Client: My target is a VRR-NUC domain-containing protein: MRESEIERRLAVSVKKMGGMAVKFTSPGLDGVPDRIVLLPGRKIAFVELKAPGKKPRPLQVKRMRQLKSLGFPVYVVDGVEQIGGVLDEICAT

The starting binder is an antibody Fv: VH: QVQLVQSGAEVKKPGSSVKVSCKASGYTFTDYLISWVRQAPGQGLEYLGYIYDGGVYTNYNDKFKGRVTITADKSTSTAYMELSSLRSEDTAVYYCARGSWFSGSSAFAVWGQGTMVTVSS VL: DVVMTQSPLSLPVTLGQPASISCRSSQSLDEFTLKSQLYWFQQRPGQSPRRLIYKVSNLASGVPDRFSGSGSGTDFTLKISRVEAEDVGVYYCMQARTSLPTFGQGTKLEIK

The predicted pose of the binder on its target:
């Protein structure tokens, strides 16, 4: 399973819930998560996508901890089987 | 009742392949992962990989370096694990287990009876 | 890979006494992931693994309430309040934080 397959499944699943999974870029801030997930009801989370078994780089971990300290949910997703549970958690916030 | 029934024990020569079947019943086959786990004699449990959505998604433990192939037949609700280029250290009991797409409450709740694979000259 | 380390690896226990098994992960199971993806299994001699605890602390159907699970982050515990003869076997923790679940080495529980 490749990272691109996980990304595609995330986008499809989020769209079915009436949301958007958008690429996150920040020219002035390096190491930000790959995606922002937006769901109805002001639900938002940051998602870092990885190929199965791969982990974030140290700078990415630093950025994810910064975002989490602000109160945003942050996830690392490395398998399609995780997507449903992640979306359920985001909706419950 | 949810059941996973595996094929019978096998004795194989080094360098050959083995294909173990896992027939599922009592649920909608495509709604759950089927995972494969093995246990060498006197050893712990080792995860091999999974298949999901009737074959659309697979994932493998890189330790096996492409020697493991997991497939499924939706029409018979059966998953298969094939291990190629067999070595004596592949002698183990091979288990299938049902995973969960959305719920931890059903994850790994049901295991097959195990299939002994013996690799010897 | 997330490495799961169990302690002790061998656990002789007197009937009726409590038992405690520790499981430690090399990475937090709560940071940047689905929470509570920690499982406990029992394997009696000659049998398939049986799930005892799912998501840290939830008792599986048909498991006696003398079993309990607790923990968070990197440290998890399985407890048996009063060991019975039927509890003999090997106990495994498993993480499913990642798409590659991994098991602890196992803890062999014996009646001394």
């Amino acid at each position: 399973m490749r990272e691109s397959e996980i990304e595609r499944r995330l986008a499809v699943s989020v769209k079915k819930m009436g949301g958007m999974a958008v690429k996150f870029t920040s020219p002035g801030l390096d190491g930000v998560p790959d995606r922002i997930v937006l769901l109805p009801g002001r639900k938002i989370a940051f998602v870092e996508l990885k190929a199965p078994g791969k982990k974030p780089r140290p700078l990415q971990v630093k950025r994810m901890r910064q975002l989490k300290s602000l109160g945003f949910p942050v996830y690392v997703v490395d398998g399609v089987e995780q997507i449903g549970g992640v979306l359920d958690e985001i909706c419950a916030t | 009742q949810v059941q996973l029934v595996q094929s019978g024990a096998e004795v194989k020569k080094p360098g050959s392949s083995v294909k173990v079947s896992c027939k599922a019943s009592g649920y909608t086959f495509t709604d759950y992962l089927i995972s494969w786990v093995r246990q060498a004699p006197g050893q712990g449990l080792e995860y091999l990989g999974y298949i999901y959505d009737g074959g659309v998604y697979t994932n493998y433990n890189d330790k096996f370096k492409g020697r493991v192939t997991i497939t499924a037949d939706k029409s018979t609700s059966t998953a298969y694990m094939e291990l190629s280029s067999l070595r004596s250290e592949d002698t183990a009991v091979y288990y299938c287990a049902r995973g969960s797409w959305f719920s931890g409450s059903s994850a790994f709740a049901v295991w097959g009876q195990g299939t002994m694979v013996t690799v010897s000259s | 890979d997330v490495v799961m380390t169990q302690s002790p690896l061998s656990l002789p226990v007197t009937l009726g006494q409590p038992a405690s098994i520790s499981c430690r992960s090399s990475q937090s199971l709560d940071e940047f992931t689905l929470k509570s993806q920690l499982y406990w299994f029992q394997q009696r001699p000659g049998q398939s693994p049986r799930r005892l605890i799912y998501k840290v602390s939830n008792l599986a159907s048909g498991v006696p309430d003398r079993f309990s699970g607790s923990g968070s982050g990197t440290d998890f515990t399985l407890k048996i309040s009063r060991v019975e003869a039927e509890d003999v076997g090997v106990y495994y923790c498993m993480q499913a934080r990642t798409s590659l679940p991994t098991f602890g080495q196992g803890t062999k529980l014996e009646i001394k």

How does it sit?

Consultant: The structures and binding effects are computed, not measured, and may be mistaken. Numbering is sequential along each chain; HC and LC mark the binder's heavy and light chains, and unmarked residues are the target's.

In CDR-L1, LC Phe32 nestles between a target helix (Met64, Arg65, Lys68) and strand (Val74 to Val76), pairing backbones with Val76. LC Glu31 forms a salt bridge with Arg65, and LC Leu34 lies along the helix from Gln82 to Glu89. LC Ser99 hydrogen-bonds to Asp78. HC Leu33, HC Tyr50 and HC Trp101 surround Glu81.

Client: Classify the effect of LC p.Thr33Gln on affinity: enhancing, neutral or detrimental?

Consultant: Detrimental, by prediction, so the start remains the running best. LC Thr33 only grazes Val74, Tyr75 and Glu89. The variant cannot be placed reliably, leaving the cause unclear.

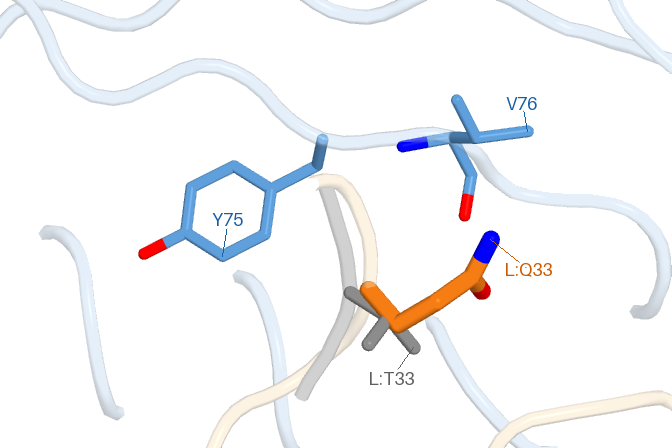
LC p.Thr33Gln near Tyr75 and Val76, with the old side chain gray, the new one orange and target residues blue. Here and below, any dashes link polar atoms that lie close in one sampled model; the text counts only contacts that most of the models share.

Client: Rank HC p.Asn59Trp against the running best: which binds more strongly?

Consultant: The running best, by a wide predicted margin. HC Asn59, in CDR-H2, rests against Pro52. Tryptophan may be too bulky beside that target loop, though there is no dependable structure to confirm it.

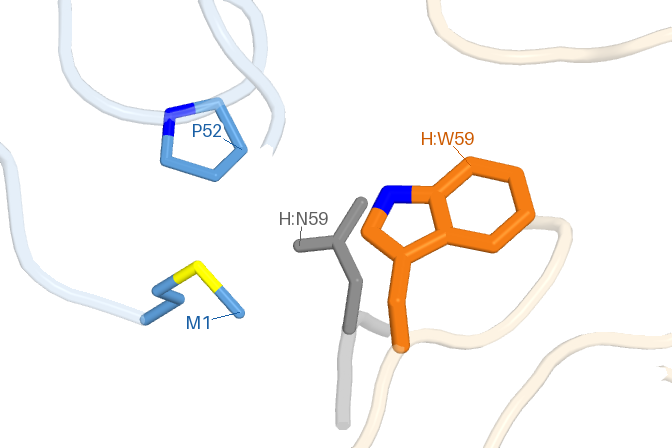
HC p.Asn59Trp beside target Met1 and Pro52.

Client: I'm thinking about HC p.Tyr50Phe with HC p.Asn59Tyr. Worth it?

Consultant: Probably not; binding is predicted to fall sharply. HC Tyr50 touches Met1 and hydrogen-bonds to Glu81. Phenylalanine lacks its hydroxyl, while HC Tyr59 again adds bulk near Pro52. Either could hurt, and the variant's placement is uncertain.

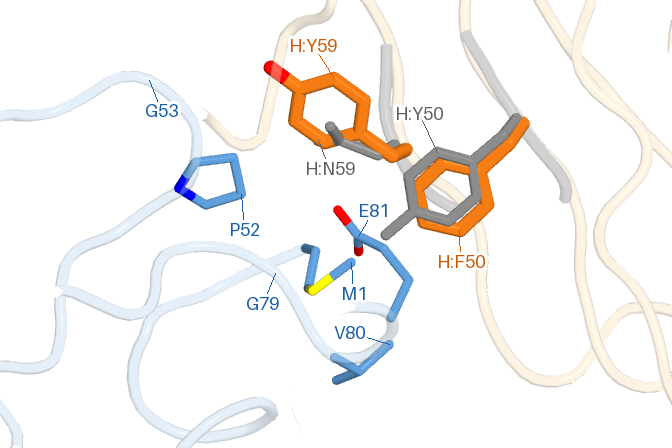
HC p.Tyr50Phe and HC p.Asn59Tyr laid onto the earlier pose, near target Met1, Pro52 and Glu81.

Client: Tell me whether LC p.Lys35Asn affects binding.

Consultant: It seems to: modelled binding weakens. The backbone of LC Lys35 hydrogen-bonds to Glu89, whereas asparagine keeps no stable contact, and HC Phe102 also leaves Gly84. Since asparagine has the same backbone groups, the loop may have shifted.

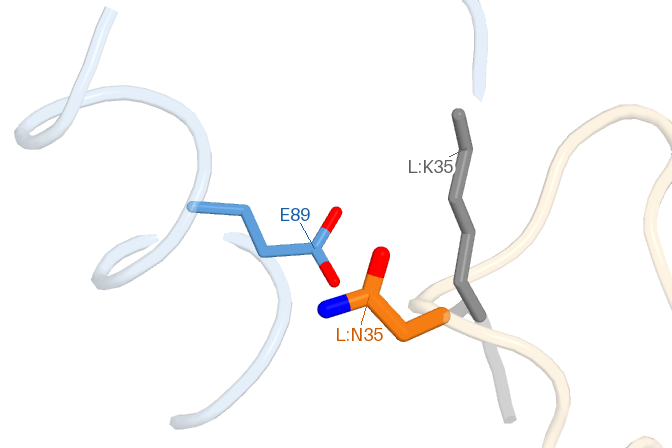
LC p.Lys35Asn beside target Glu89.

Client: How would you classify HC p.Trp101Lys with LC p.Leu34Ile?

Consultant: As enhancing, in the predictions; this pair becomes the running best. HC Trp101, in CDR-H3, lies against Arg9, Val80 and Glu81, while lysine merely brushes Glu81. LC Ile34 keeps leucine's contacts with Gln82, Gly85, Val86 and Glu89. A positive charge may suit this acidic helix, or isoleucine may fit it better, but this step cannot separate the two.

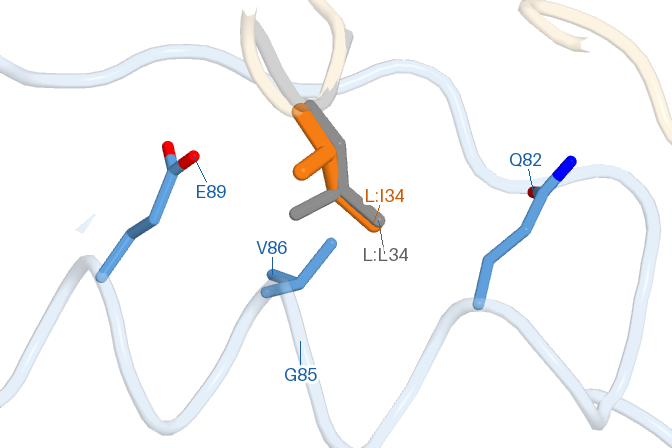
LC p.Leu34Ile against target Gln82, Gly85, Val86 and Glu89.

Client: Which is stronger, the running best or a variant adding HC p.Val56Arg and HC p.Phe102Gly?

Consultant: The variant is predicted to be stronger, and both mutations carry forward. Neither valine nor arginine at HC 56 holds a lasting contact here. HC Phe102 leans on Gly84, whereas glycine hardly reaches Gly85. These contacts don't explain the gain.

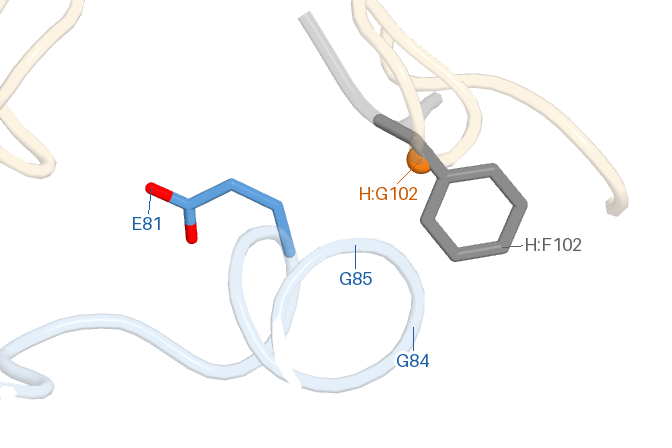
HC p.Phe102Gly near target Glu81, Gly84 and Gly85.

Client: Is HC p.Asn59Tyr with LC p.Ser99Lys worth making?

Consultant: Probably not; a large loss is expected. HC Tyr59 gives up asparagine's contacts with Met1 and Pro52. In CDR-L3, LC Lys99 touches Pro52 and Asp78 and gains a salt bridge with Glu81, but loses serine's hydrogen bonds to Asp78. HC Arg56 also approaches the similarly charged Arg9. Small polar residues may fit these target loops better.

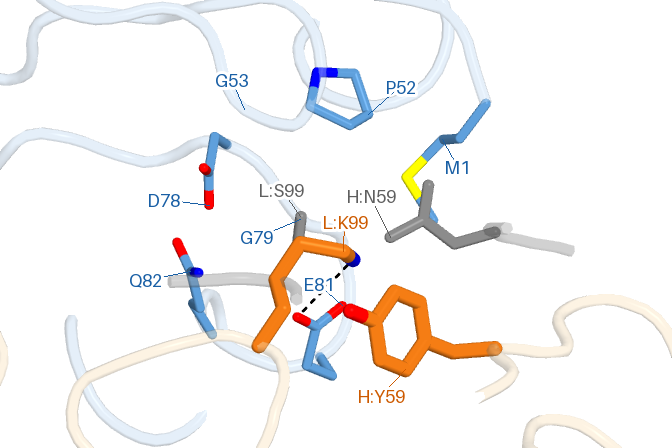
LC p.Ser99Lys and HC p.Asn59Tyr among target Met1, Pro52, Asp78 and Glu81.

Client: Does HC p.Leu33Tyr with HC p.Gly102Leu affect binding?

Consultant: Apparently: predicted binding weakens. HC Tyr33, in CDR-H1, retains leucine's contact with Glu81 and adds a hydrogen bond to its backbone, while HC Leu102 finds no regular partner. Elsewhere, HC Tyr52 leaves Val80 and HC Asp53 loses its salt bridge with Arg9, which may outweigh the new bond.

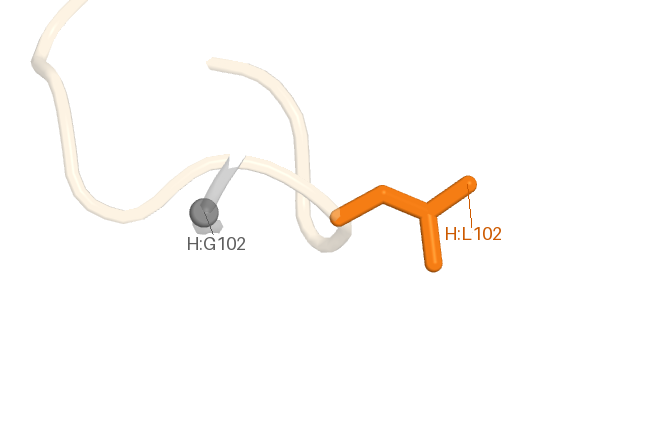
HC p.Gly102Leu, with the old binder laid onto the new pose and no target residue near enough to draw.

Client: Classify HC p.Leu33Tyr paired with LC p.Phe32Tyr.

Consultant: Strongly detrimental, as modelled. HC Tyr33 makes the same backbone bond, with the same heavy-chain losses. LC Tyr32 still pairs with the Val76 backbone but no longer packs against Arg65, Tyr75 or Val76, and LC Glu31 switches from Arg65 to Lys68. The added hydroxyl may sit poorly in this largely nonpolar groove, although either mutation could contribute.

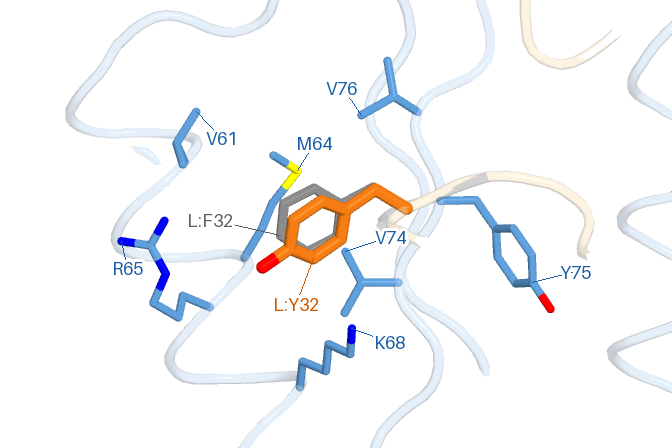
LC p.Phe32Tyr among target Met64, Arg65, Lys68 and Val74 to Val76.

Client: Rank HC p.Tyr57Gln plus HC p.Ser103Tyr against the running best.

Consultant: The running best is expected to bind more strongly. HC Gln57 stays against Val80 but lacks tyrosine's hydrogen bond to Arg9. HC Tyr103 settles on Gly84, where serine only skims Gly85. The HC Tyr50–Met1, HC Tyr52–Val80 and HC Asp53–Arg9 contacts disappear, suggesting that CDR-H2 loosens.

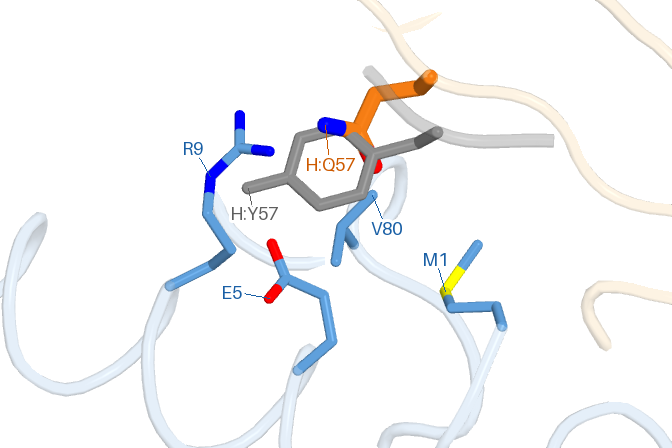
HC p.Tyr57Gln near target Glu5, Arg9 and Val80.

Client: I'm considering LC p.Gln27Trp. Worth it?

Consultant: Probably, yes. A gain is predicted, and this becomes the running best. LC Gln27 scarcely reaches Lys55, while tryptophan lies against Lys55 and Pro56. Its broad ring plausibly covers lysine's hydrocarbon stem and the proline ring. LC Ser99 also trades a hydrogen bond to Asp78 for one to Glu81, and meets Pro52.

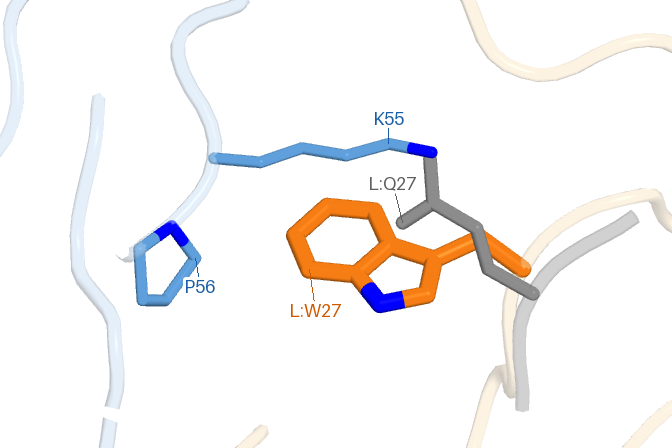
LC p.Gln27Trp beside target Lys55 and Pro56.

Client: Tell me whether LC p.Arg97Glu with LC p.Ser99Gly changes binding.

Consultant: It seems to: computed binding drops steeply. LC Glu97 loses arginine's backbone hydrogen bond to Gln82. LC Gly99 keeps its backbone bond to Asp78, but not serine's packing or its bond to Glu81. Added negative charge near an acidic surface and a more flexible CDR-L3 are both plausible causes.

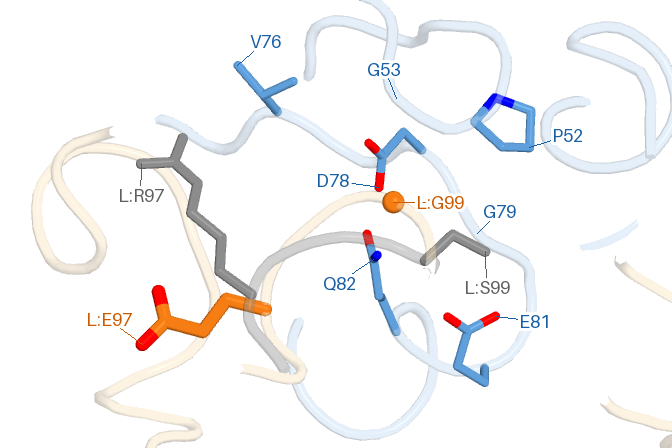
LC p.Ser99Gly and LC p.Arg97Glu near target Pro52, Asp78, Glu81 and Gln82.

Client: HC p.Gly102Phe with LC p.Thr33Val: enhancing, neutral or detrimental?

Consultant: Detrimental, according to the predictions. The restored HC Phe102 regains Gly84, where glycine has no settled contact. LC Val33, like threonine, only skirts the target strand, and HC Arg56 moves away from Arg8. Nothing there clearly accounts for the loss.

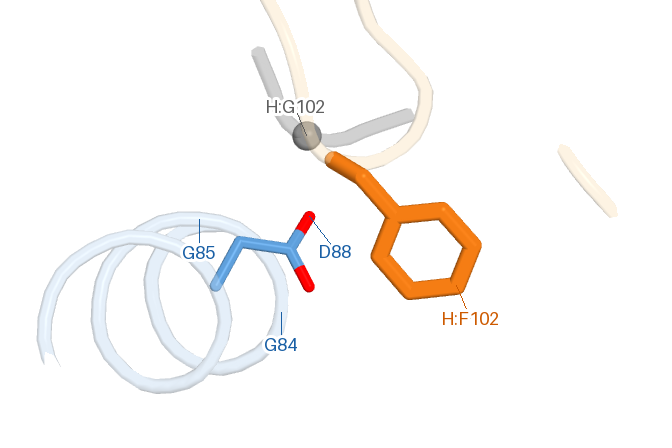
HC p.Gly102Phe near target Gly84, Gly85 and Asp88.

Client: How does LC p.Phe32Trp with LC p.Arg97Gln rank?

Consultant: Far below the running best in predicted affinity. LC Gln97 preserves the backbone bond to Gln82. LC Trp32 keeps its backbone pairing and gains packing against Val76, but loses Lys68 and Tyr75, while LC Trp27 slips off Pro56. The larger ring may reseat CDR-L1, though losing arginine's charge could matter too.

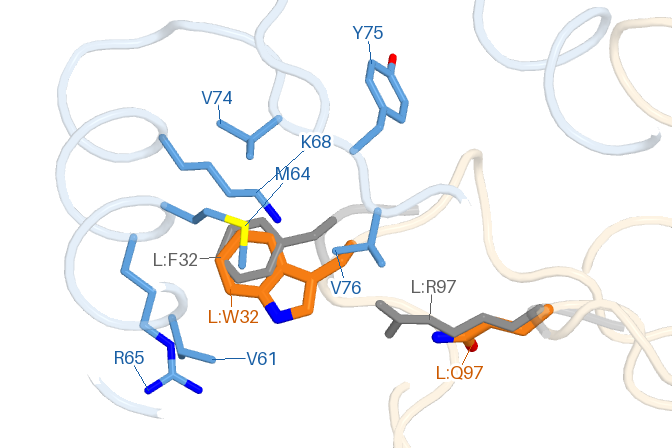
LC p.Phe32Trp and LC p.Arg97Gln, with target Met64, Lys68, Tyr75 and Val76.

Client: Would LC p.Trp27Phe with LC p.Arg97His be worthwhile?

Consultant: Probably not; much weaker binding is expected. The smaller LC Phe27 no longer holds Lys55 or Pro56, and LC His97 loses the backbone bond to Gln82. Either loss could be responsible.

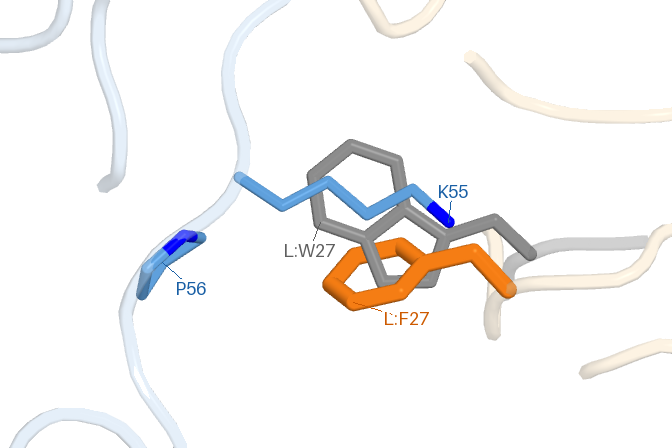
LC p.Trp27Phe beside target Lys55 and Pro56.

Client: Which design comes out best overall?

Consultant: The one carrying HC p.Val56Arg, HC p.Trp101Lys, HC p.Phe102Gly, LC p.Gln27Trp and LC p.Leu34Ile. It is predicted to bind far better than the start, with a confidently modelled interface.

Its sequence is: VH: QVQLVQSGAEVKKPGSSVKVSCKASGYTFTDYLISWVRQAPGQGLEYLGYIYDGGRYTNYNDKFKGRVTITADKSTSTAYMELSSLRSEDTAVYYCARGSKGSGSSAFAVWGQGTMVTVSS VL: DVVMTQSPLSLPVTLGQPASISCRSSWSLDEFTIKSQLYWFQQRPGQSPRRLIYKVSNLASGVPDRFSGSGSGTDFTLKISRVEAEDVGVYYCMQARTSLPTFGQGTKLEIK

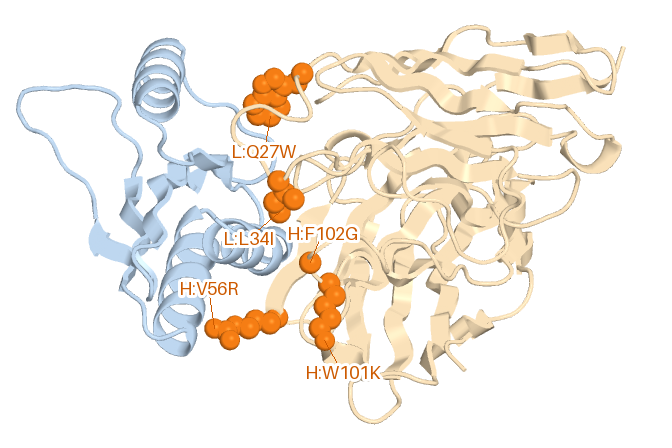
The whole final complex, with the target pale blue, the binder pale orange and side chains that differ from the start as orange spheres.

Client: What does this target want from a binder?

Consultant: On the light chain, the predictions favor phenylalanine at LC 32 between helix and strand, an acid at LC 31 facing Arg65, and a branched nonpolar residue at LC 34. They also favor tryptophan at LC 27 over Lys55 and Pro56, the only gain traced to a single mutation. Around Asp78, Glu81 and Gln82, they favor keeping LC Ser99, LC Arg97, HC Leu33 and HC Tyr50. In CDR-H2, HC Tyr52 and HC Tyr57 cover Val80, HC Asp53 pairs with Arg9, and compact HC Asn59 meets Pro52.

They argue against aromatic rings at HC 59, tyrosine at HC 33, bulk at HC 102, anything larger than phenylalanine at LC 32, and replacing LC Thr33 or LC Lys35. Much of this rests on paired mutations, so individual blame is tentative. An added contact is not enough, especially when established ones are lost elsewhere.